Substitutions in a nanobody against a Leptospira DUF7660 domain-containing protein

The starting design is a nanobody (VHH) that sits across the helices and C-terminal tail of a DUF7660 domain-containing protein from Leptospira.

Target sequence: MERKNVKSKKEFKLFLMELIEDYRQNKEMWECCDIETFLENILVYSEDIIGFYRNSNLDLNPEIASWQLFADILCGARIYE

Starting design: EVQLVESGGGVVQPGGSLRLSCAASGFIFSLSRMYWYRQAAGIERELIASISYLGRTEYVDSVKGRFTISRDNSENTMYLQMNSLRAEDTGLYYCAKQGPPDSDDLNRGIRYYYWGQGTLVTVSS

Predicted complex (target, then binder):
Amino acid sequence: MERKNVKSKKEFKLFLMELIEDYRQNKEMWECCDIETFLENILVYSEDIIGFYRNSNLDLNPEIASWQLFADILCGARIYE
Amino acid sequence: EVQLVESGGGVVQPGGSLRLSCAASGFIFSLSRMYWYRQAAGIERELIASISYLGRTEYVDSVKGRFTISRDNSENTMYLQMNSLRAEDTGLYYCAKQGPPDSDDLNRGIRYYYWGQGTLVTVSS
């Protein structure tokens, strides 16, 4: 699933629709099979996500809440455990 | 500056026991899933056990019932208790932690790991 700019509530809604479809079509690529595990992945990835921005040369401060941060956390929680 | 340092390896006879330790620093250990891998001469590293931040464990079939992974979050240390050791358990044992991906990794579903230097376990009579 390719990263997209998410700068508004409307764009976040579109992101969530794409995330749901990615789960339906590519479920085997997701590390988790249940909601508890996915919530745990969100927790642990939200702590390490600064590394994602550094590795990707993206200028985003994860200490500041934003639609982009929330989308990036959810996307990474698919594979980061 | 993630650092993982394994210790506790040695030479033991078949049927013996060893306890490996992995001292961790440079990240929040208590929120991290941790892994043990091993590598015998001439083959790729093999995942043998993992433990989640909540203590849920998984093992490869070849070590189930003989090895026990555990963690002590107050000491930032992971352990591997190895019992009933066999000659085929000989190898270099590594602890590992998943590192953050980049955008290309997320698109491709590729995982990156930090590794320790390893501790050698030799099972011989």

Numbering is sequential along each chain rather than by an antibody scheme. The binder's R33, R56, K97 and R111 form salt bridges with acidic target residues, while CDR3 lies over target Y45, F52, I79 and Y80. All structures and outcomes are computed, so each change in binding is a prediction rather than a measurement. Each step modifies the baseline, the best design so far, and its substitutions carry forward only if predicted binding improves.

1. S103I makes predicted binding stronger and enters the baseline. Serine's side-chain hydrogen bond to target S56 gives way to isoleucine packing against target R3 and S56, with the backbone hydrogen bond intact. Binder L106 also gains contact with target C75. The added packing plausibly outweighs the lost polar bond.

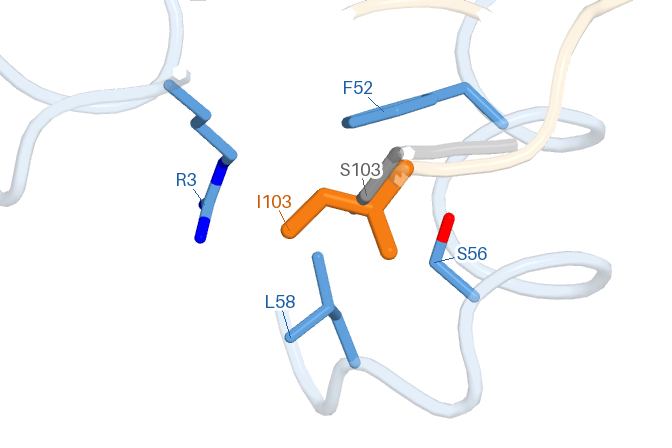
S103I is shown with the old side chain in gray, the new one in orange, and target R3, F52, S56 and L58 in blue. Throughout, dashed lines are the polar contacts of just the one model drawn; only those that persist from model to model count as bonds in the text.

2. With S52R and I103W, predicted binding is weaker. The new arginine pairs with target E81, and tryptophan packs against target F52 in place of S56. However, binder Y35 loses its hydrogen bond to target E81, and binder N107 leaves target E2. Either larger side chain could be disturbing its neighbours.

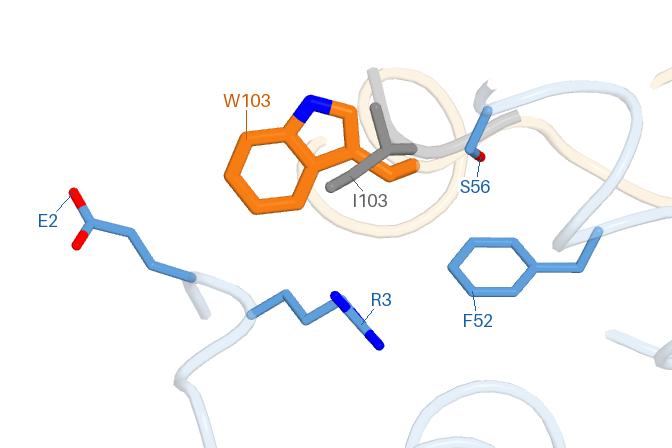
I103W is shown with target E2, R3, F52 and S56.

3. Q98E and I103E together weaken predicted binding. Binder position 98 loses its hydrogen bond to the backbone of target I79, and E103 lies against target R3 and F52. Extra negative charge probably suits this acidic target poorly, though neither substitution is tested alone.

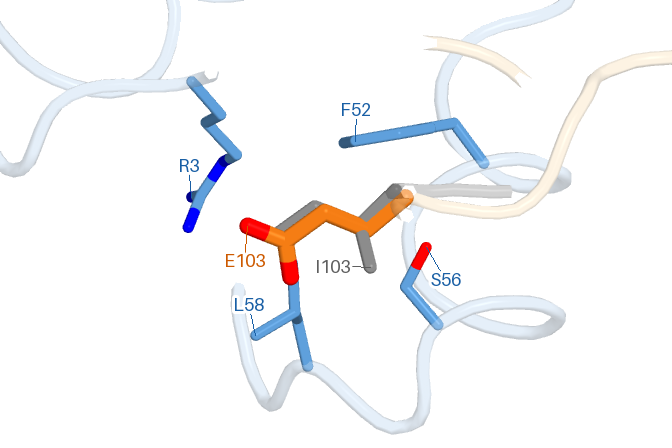
I103E is shown with target R3, F52, S56 and L58.

4. Y53R with D102T gives weaker predicted binding. Binder R53 forms a salt bridge with target E40 and hydrogen bonds with target N41 and E81, while threonine keeps aspartate's contact with target N55. Binder R56 loses its own bridge to E40, suggesting that the arginines compete, and binder L106 loses its backbone bond to target R78.

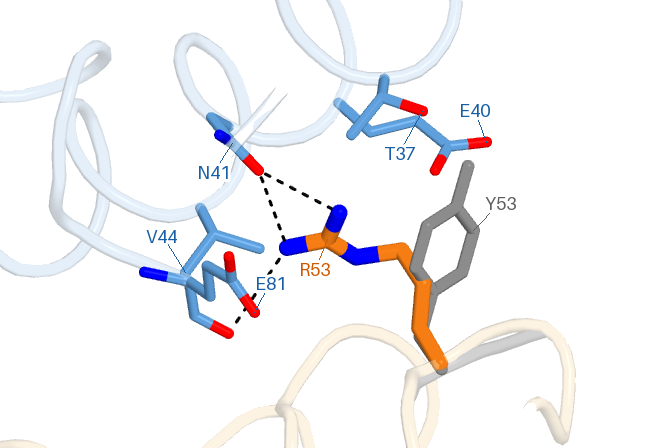
Y53R is shown with target E40, N41, V44 and E81, with the old binder laid onto the new pose.

5. After Y35R and P100R, predicted binding is weaker. Binder R35 pairs with target E31 and E81, and binder R100 with target D48. Meanwhile, binder K97 loses its bridge to D48, and backbone hydrogen bonds to target N55 and Y80 disappear. The new charge pairs apparently do not repay these losses.

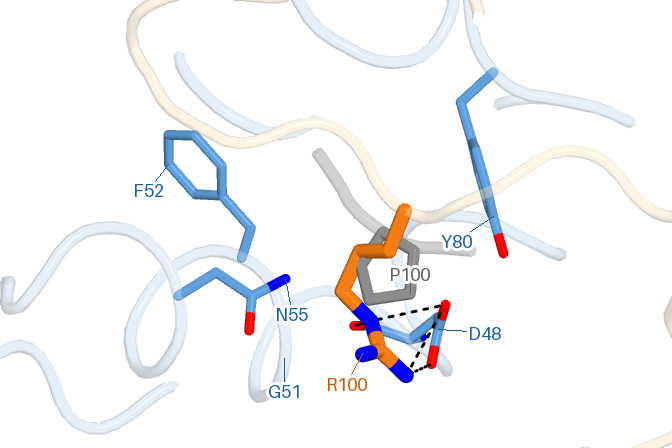
P100R is shown with target D48, G51, F52, N55 and Y80.

6. Q98R and P101L make predicted binding much weaker. In the baseline, glutamine hydrogen-bonds to the target's tail and proline rests against target Y45. The variant cannot be placed reliably on the target, so there are no new contacts to explain the drop.

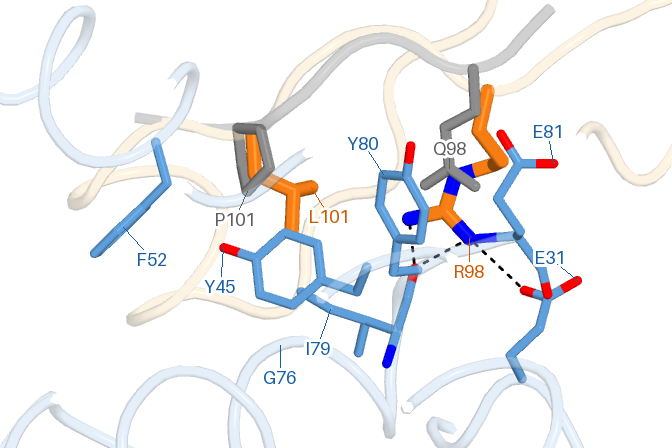
Q98R and P101L are shown with target Y45, F52, I79, Y80 and E81.

7. S32G and P100V strengthen predicted binding, and both are kept. Valine retains proline's contacts with target G51 and N55 and adds target F52 and Y80, aromatic partners that suit a branched nonpolar side chain. Serine had no stable contact, and glycine only grazes the target but may let CDR1 settle closer, as binder L31 gains a backbone bond to target D48. The pair improves on the baseline despite losing binder K97's salt bridge.

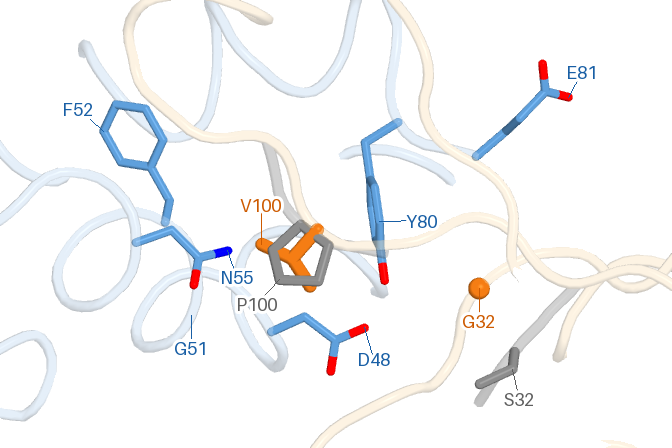
S32G and P100V are shown with target D48, G51, F52, N55, Y80 and E81.

8. With R33Y and P101K, predicted binding is far weaker. The pair removes an arginine that pairs with target E81 and puts a charge where proline meets target Y45 and Y80. Either could be costly, but the modelled pose is too uncertain to tell.

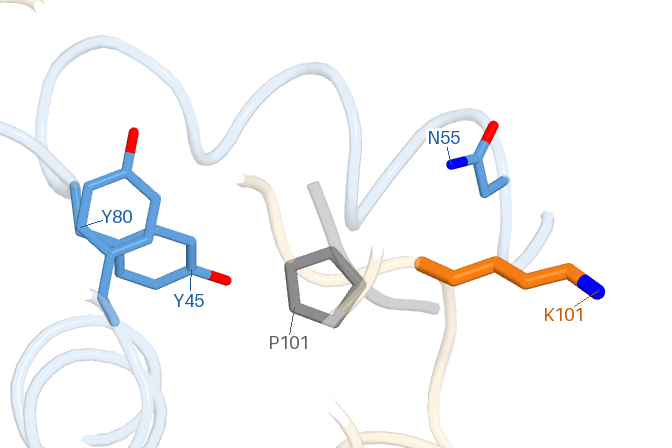
P101K is shown with target Y45, N55 and Y80.

9. Q98L leaves predicted binding about the same, and the baseline stands. Leucine gives up glutamine's hydrogen bonds to the backbone of target I79 and E81 and packs against target Y80 and E81, apparently an even trade.

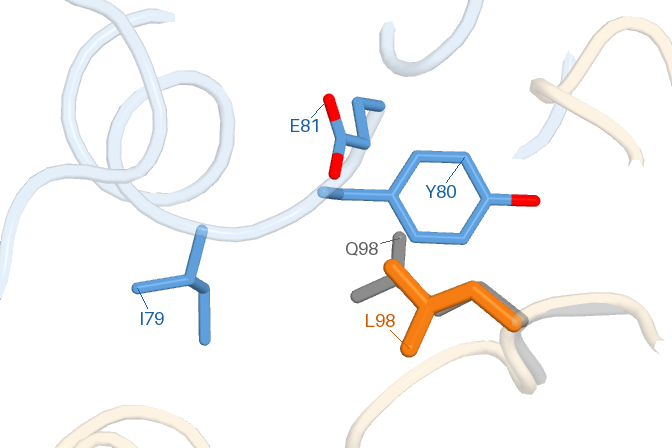
Q98L is shown with target I79, Y80 and E81.

10. F29S and L31R yield stronger predicted binding and join the baseline. Binder position 29 exchanges packing against target I50 for a hydrogen bond to the backbone of target D48. Arginine gives up leucine's contact with target V44 but lies along target E47 and D48, forming a salt bridge with the latter. Positive charge suits this acidic patch, although the two contributions are not separated.

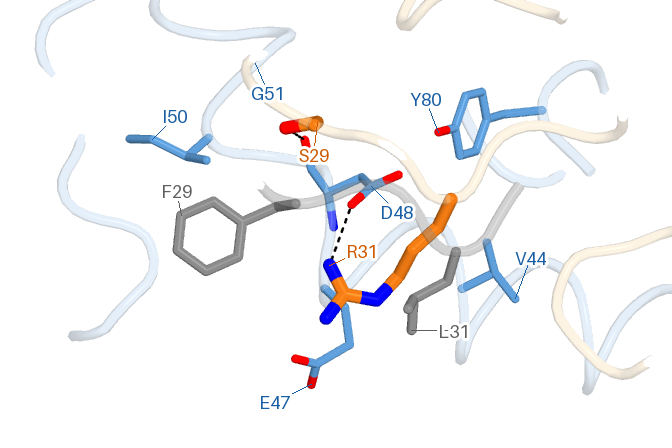
F29S and L31R are shown with target V44, E47, D48 and I50.

11. Q98L with G109F makes predicted binding stronger, and both carry forward. Leucine sits as in step 9. Where glycine hardly reached the target, phenylalanine packs against target N26, M29, W30, R78 and I79. Binder S29 loses its contacts with target D48, while binder R31 gains a backbone bond to target Y80. Because Q98L alone is neutral on an earlier baseline, the aromatic ring is the likelier source of the gain.

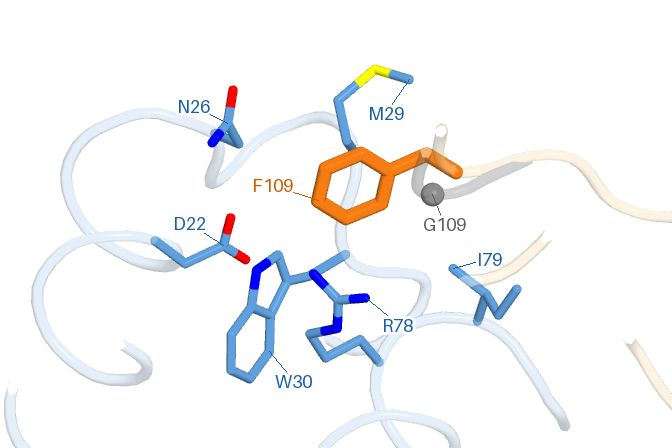
G109F is shown with target N26, M29, W30, R78 and I79.

12. R33K and L98Y lead to weaker predicted binding. Lysine keeps the salt bridge and backbone bond to target E81, and tyrosine keeps the packing against target Y80 and E81, so these contacts do not explain the result. Binder R31 loses its bond to target Y80 and binder V100 leaves target D48, which may reflect a shift in fit.

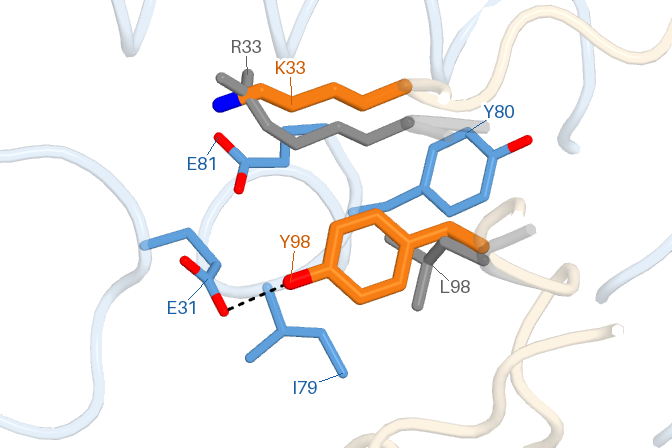
R33K and L98Y are shown with target E31, I79, Y80 and E81.

13. P101W leaves predicted binding much weaker. Proline nestles against target Y45, I79 and Y80, whereas tryptophan makes only a backbone hydrogen bond to target N55. Nearby binder L98 and V100 also lose contacts. The site probably depends on proline's compact ring, the loop shape it imposes, or both.

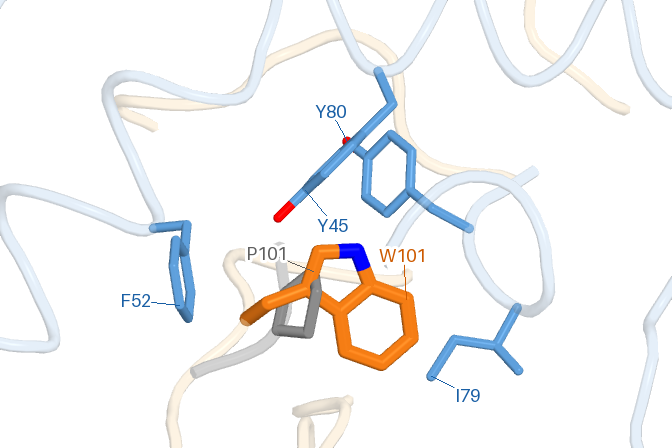
P101W is shown with target Y45, F52, I79 and Y80.

14. With L106V and F109W, predicted binding is essentially unchanged, and neither is kept. Valine trades target I79 for C75. Tryptophan gains a hydrogen bond and packing with target D22 but gives up target W30, R78 and I79. The gains and losses appear to cancel.

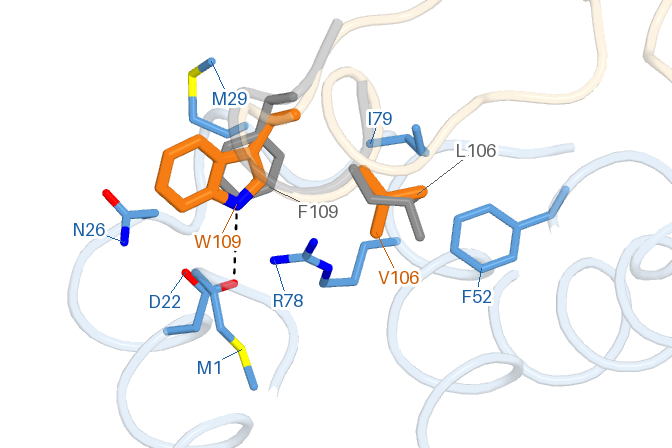
L106V and F109W are shown with target D22, N26, M29, F52, R78 and I79.

15. L106I and N107Q make little difference to predicted binding and are set aside. Isoleucine retains leucine's contacts and adds target C75, while glutamine reproduces asparagine's contacts with target E2 and R3. Both positions seem to tolerate close chemical relatives.

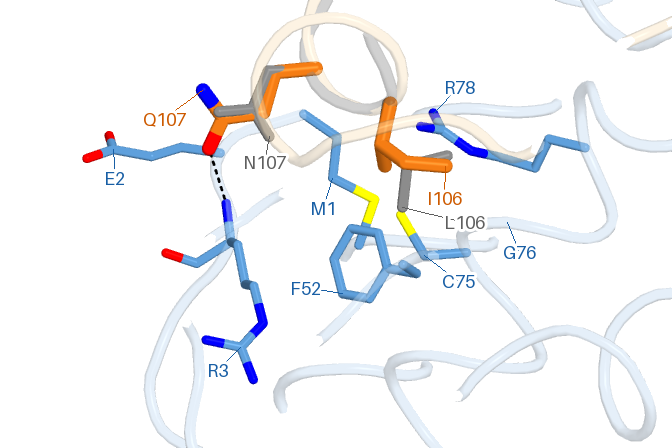
L106I and N107Q are shown with target E2, R3, F52, C75, G76 and R78.

16. R56S holds predicted binding about level, so the baseline keeps its arginine. Serine loses the salt bridges to target E36 and E40 and only brushes the latter. These bridges may contribute little overall, as is common when charge pairs compete with water.

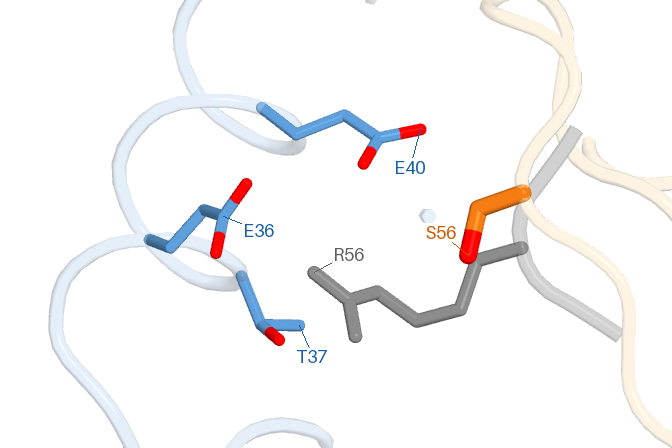
R56S is shown with target E36, T37 and E40.

The best design is the one from step 11, which carries F29S, L31R, S32G, Q98L, P100V, S103I and G109F. Its predicted binding is much stronger than that of the starting design, and its interface is modelled with confidence.

Final design: EVQLVESGGGVVQPGGSLRLSCAASGFISSRGRMYWYRQAAGIERELIASISYLGRTEYVDSVKGRFTISRDNSENTMYLQMNSLRAEDTGLYYCAKLGVPDIDDLNRFIRYYYWGQGTLVTVSS

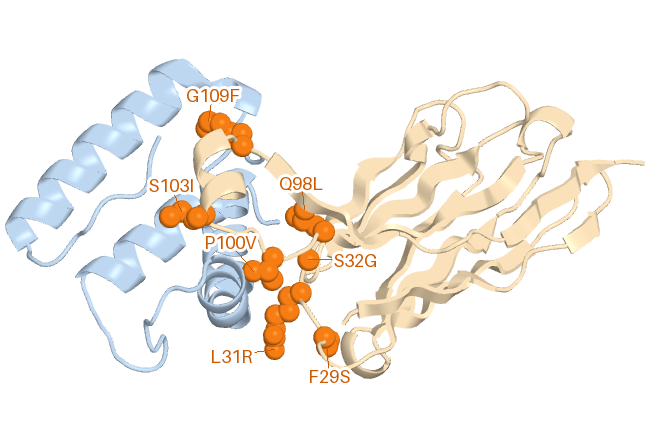
The final complex is shown with the target in pale blue, the binder in pale orange, and side chains that differ from the start as orange spheres.

The predictions favor a binder whose CDR3 covers the target surface around Y45, F52, I79 and Y80 with well-fitted nonpolar side chains. That means proline at 101, valine at 100, isoleucine at 103 and an aliphatic residue at 106, with an aromatic ring at 109 reaching target N26 and M29. Binder position 98 accepts glutamine or leucine. In CDR1, the favored arrangement has arginines at 31 and 33 facing target D48 and E81, with glycine between them, while the charge at binder position 56 appears dispensable.

The clearest thing to avoid is replacing binder P101, since every variant that does so has much weaker predicted binding. Paired substitutions also argue, less directly, against acidic or bulky aromatic residues at binder positions 98 and 103. Adding arginine simply because the target is acidic is not favored either: designs with it at 35, 52, 53 or 100 gain salt bridges but lose existing contacts, and are predicted to bind more weakly.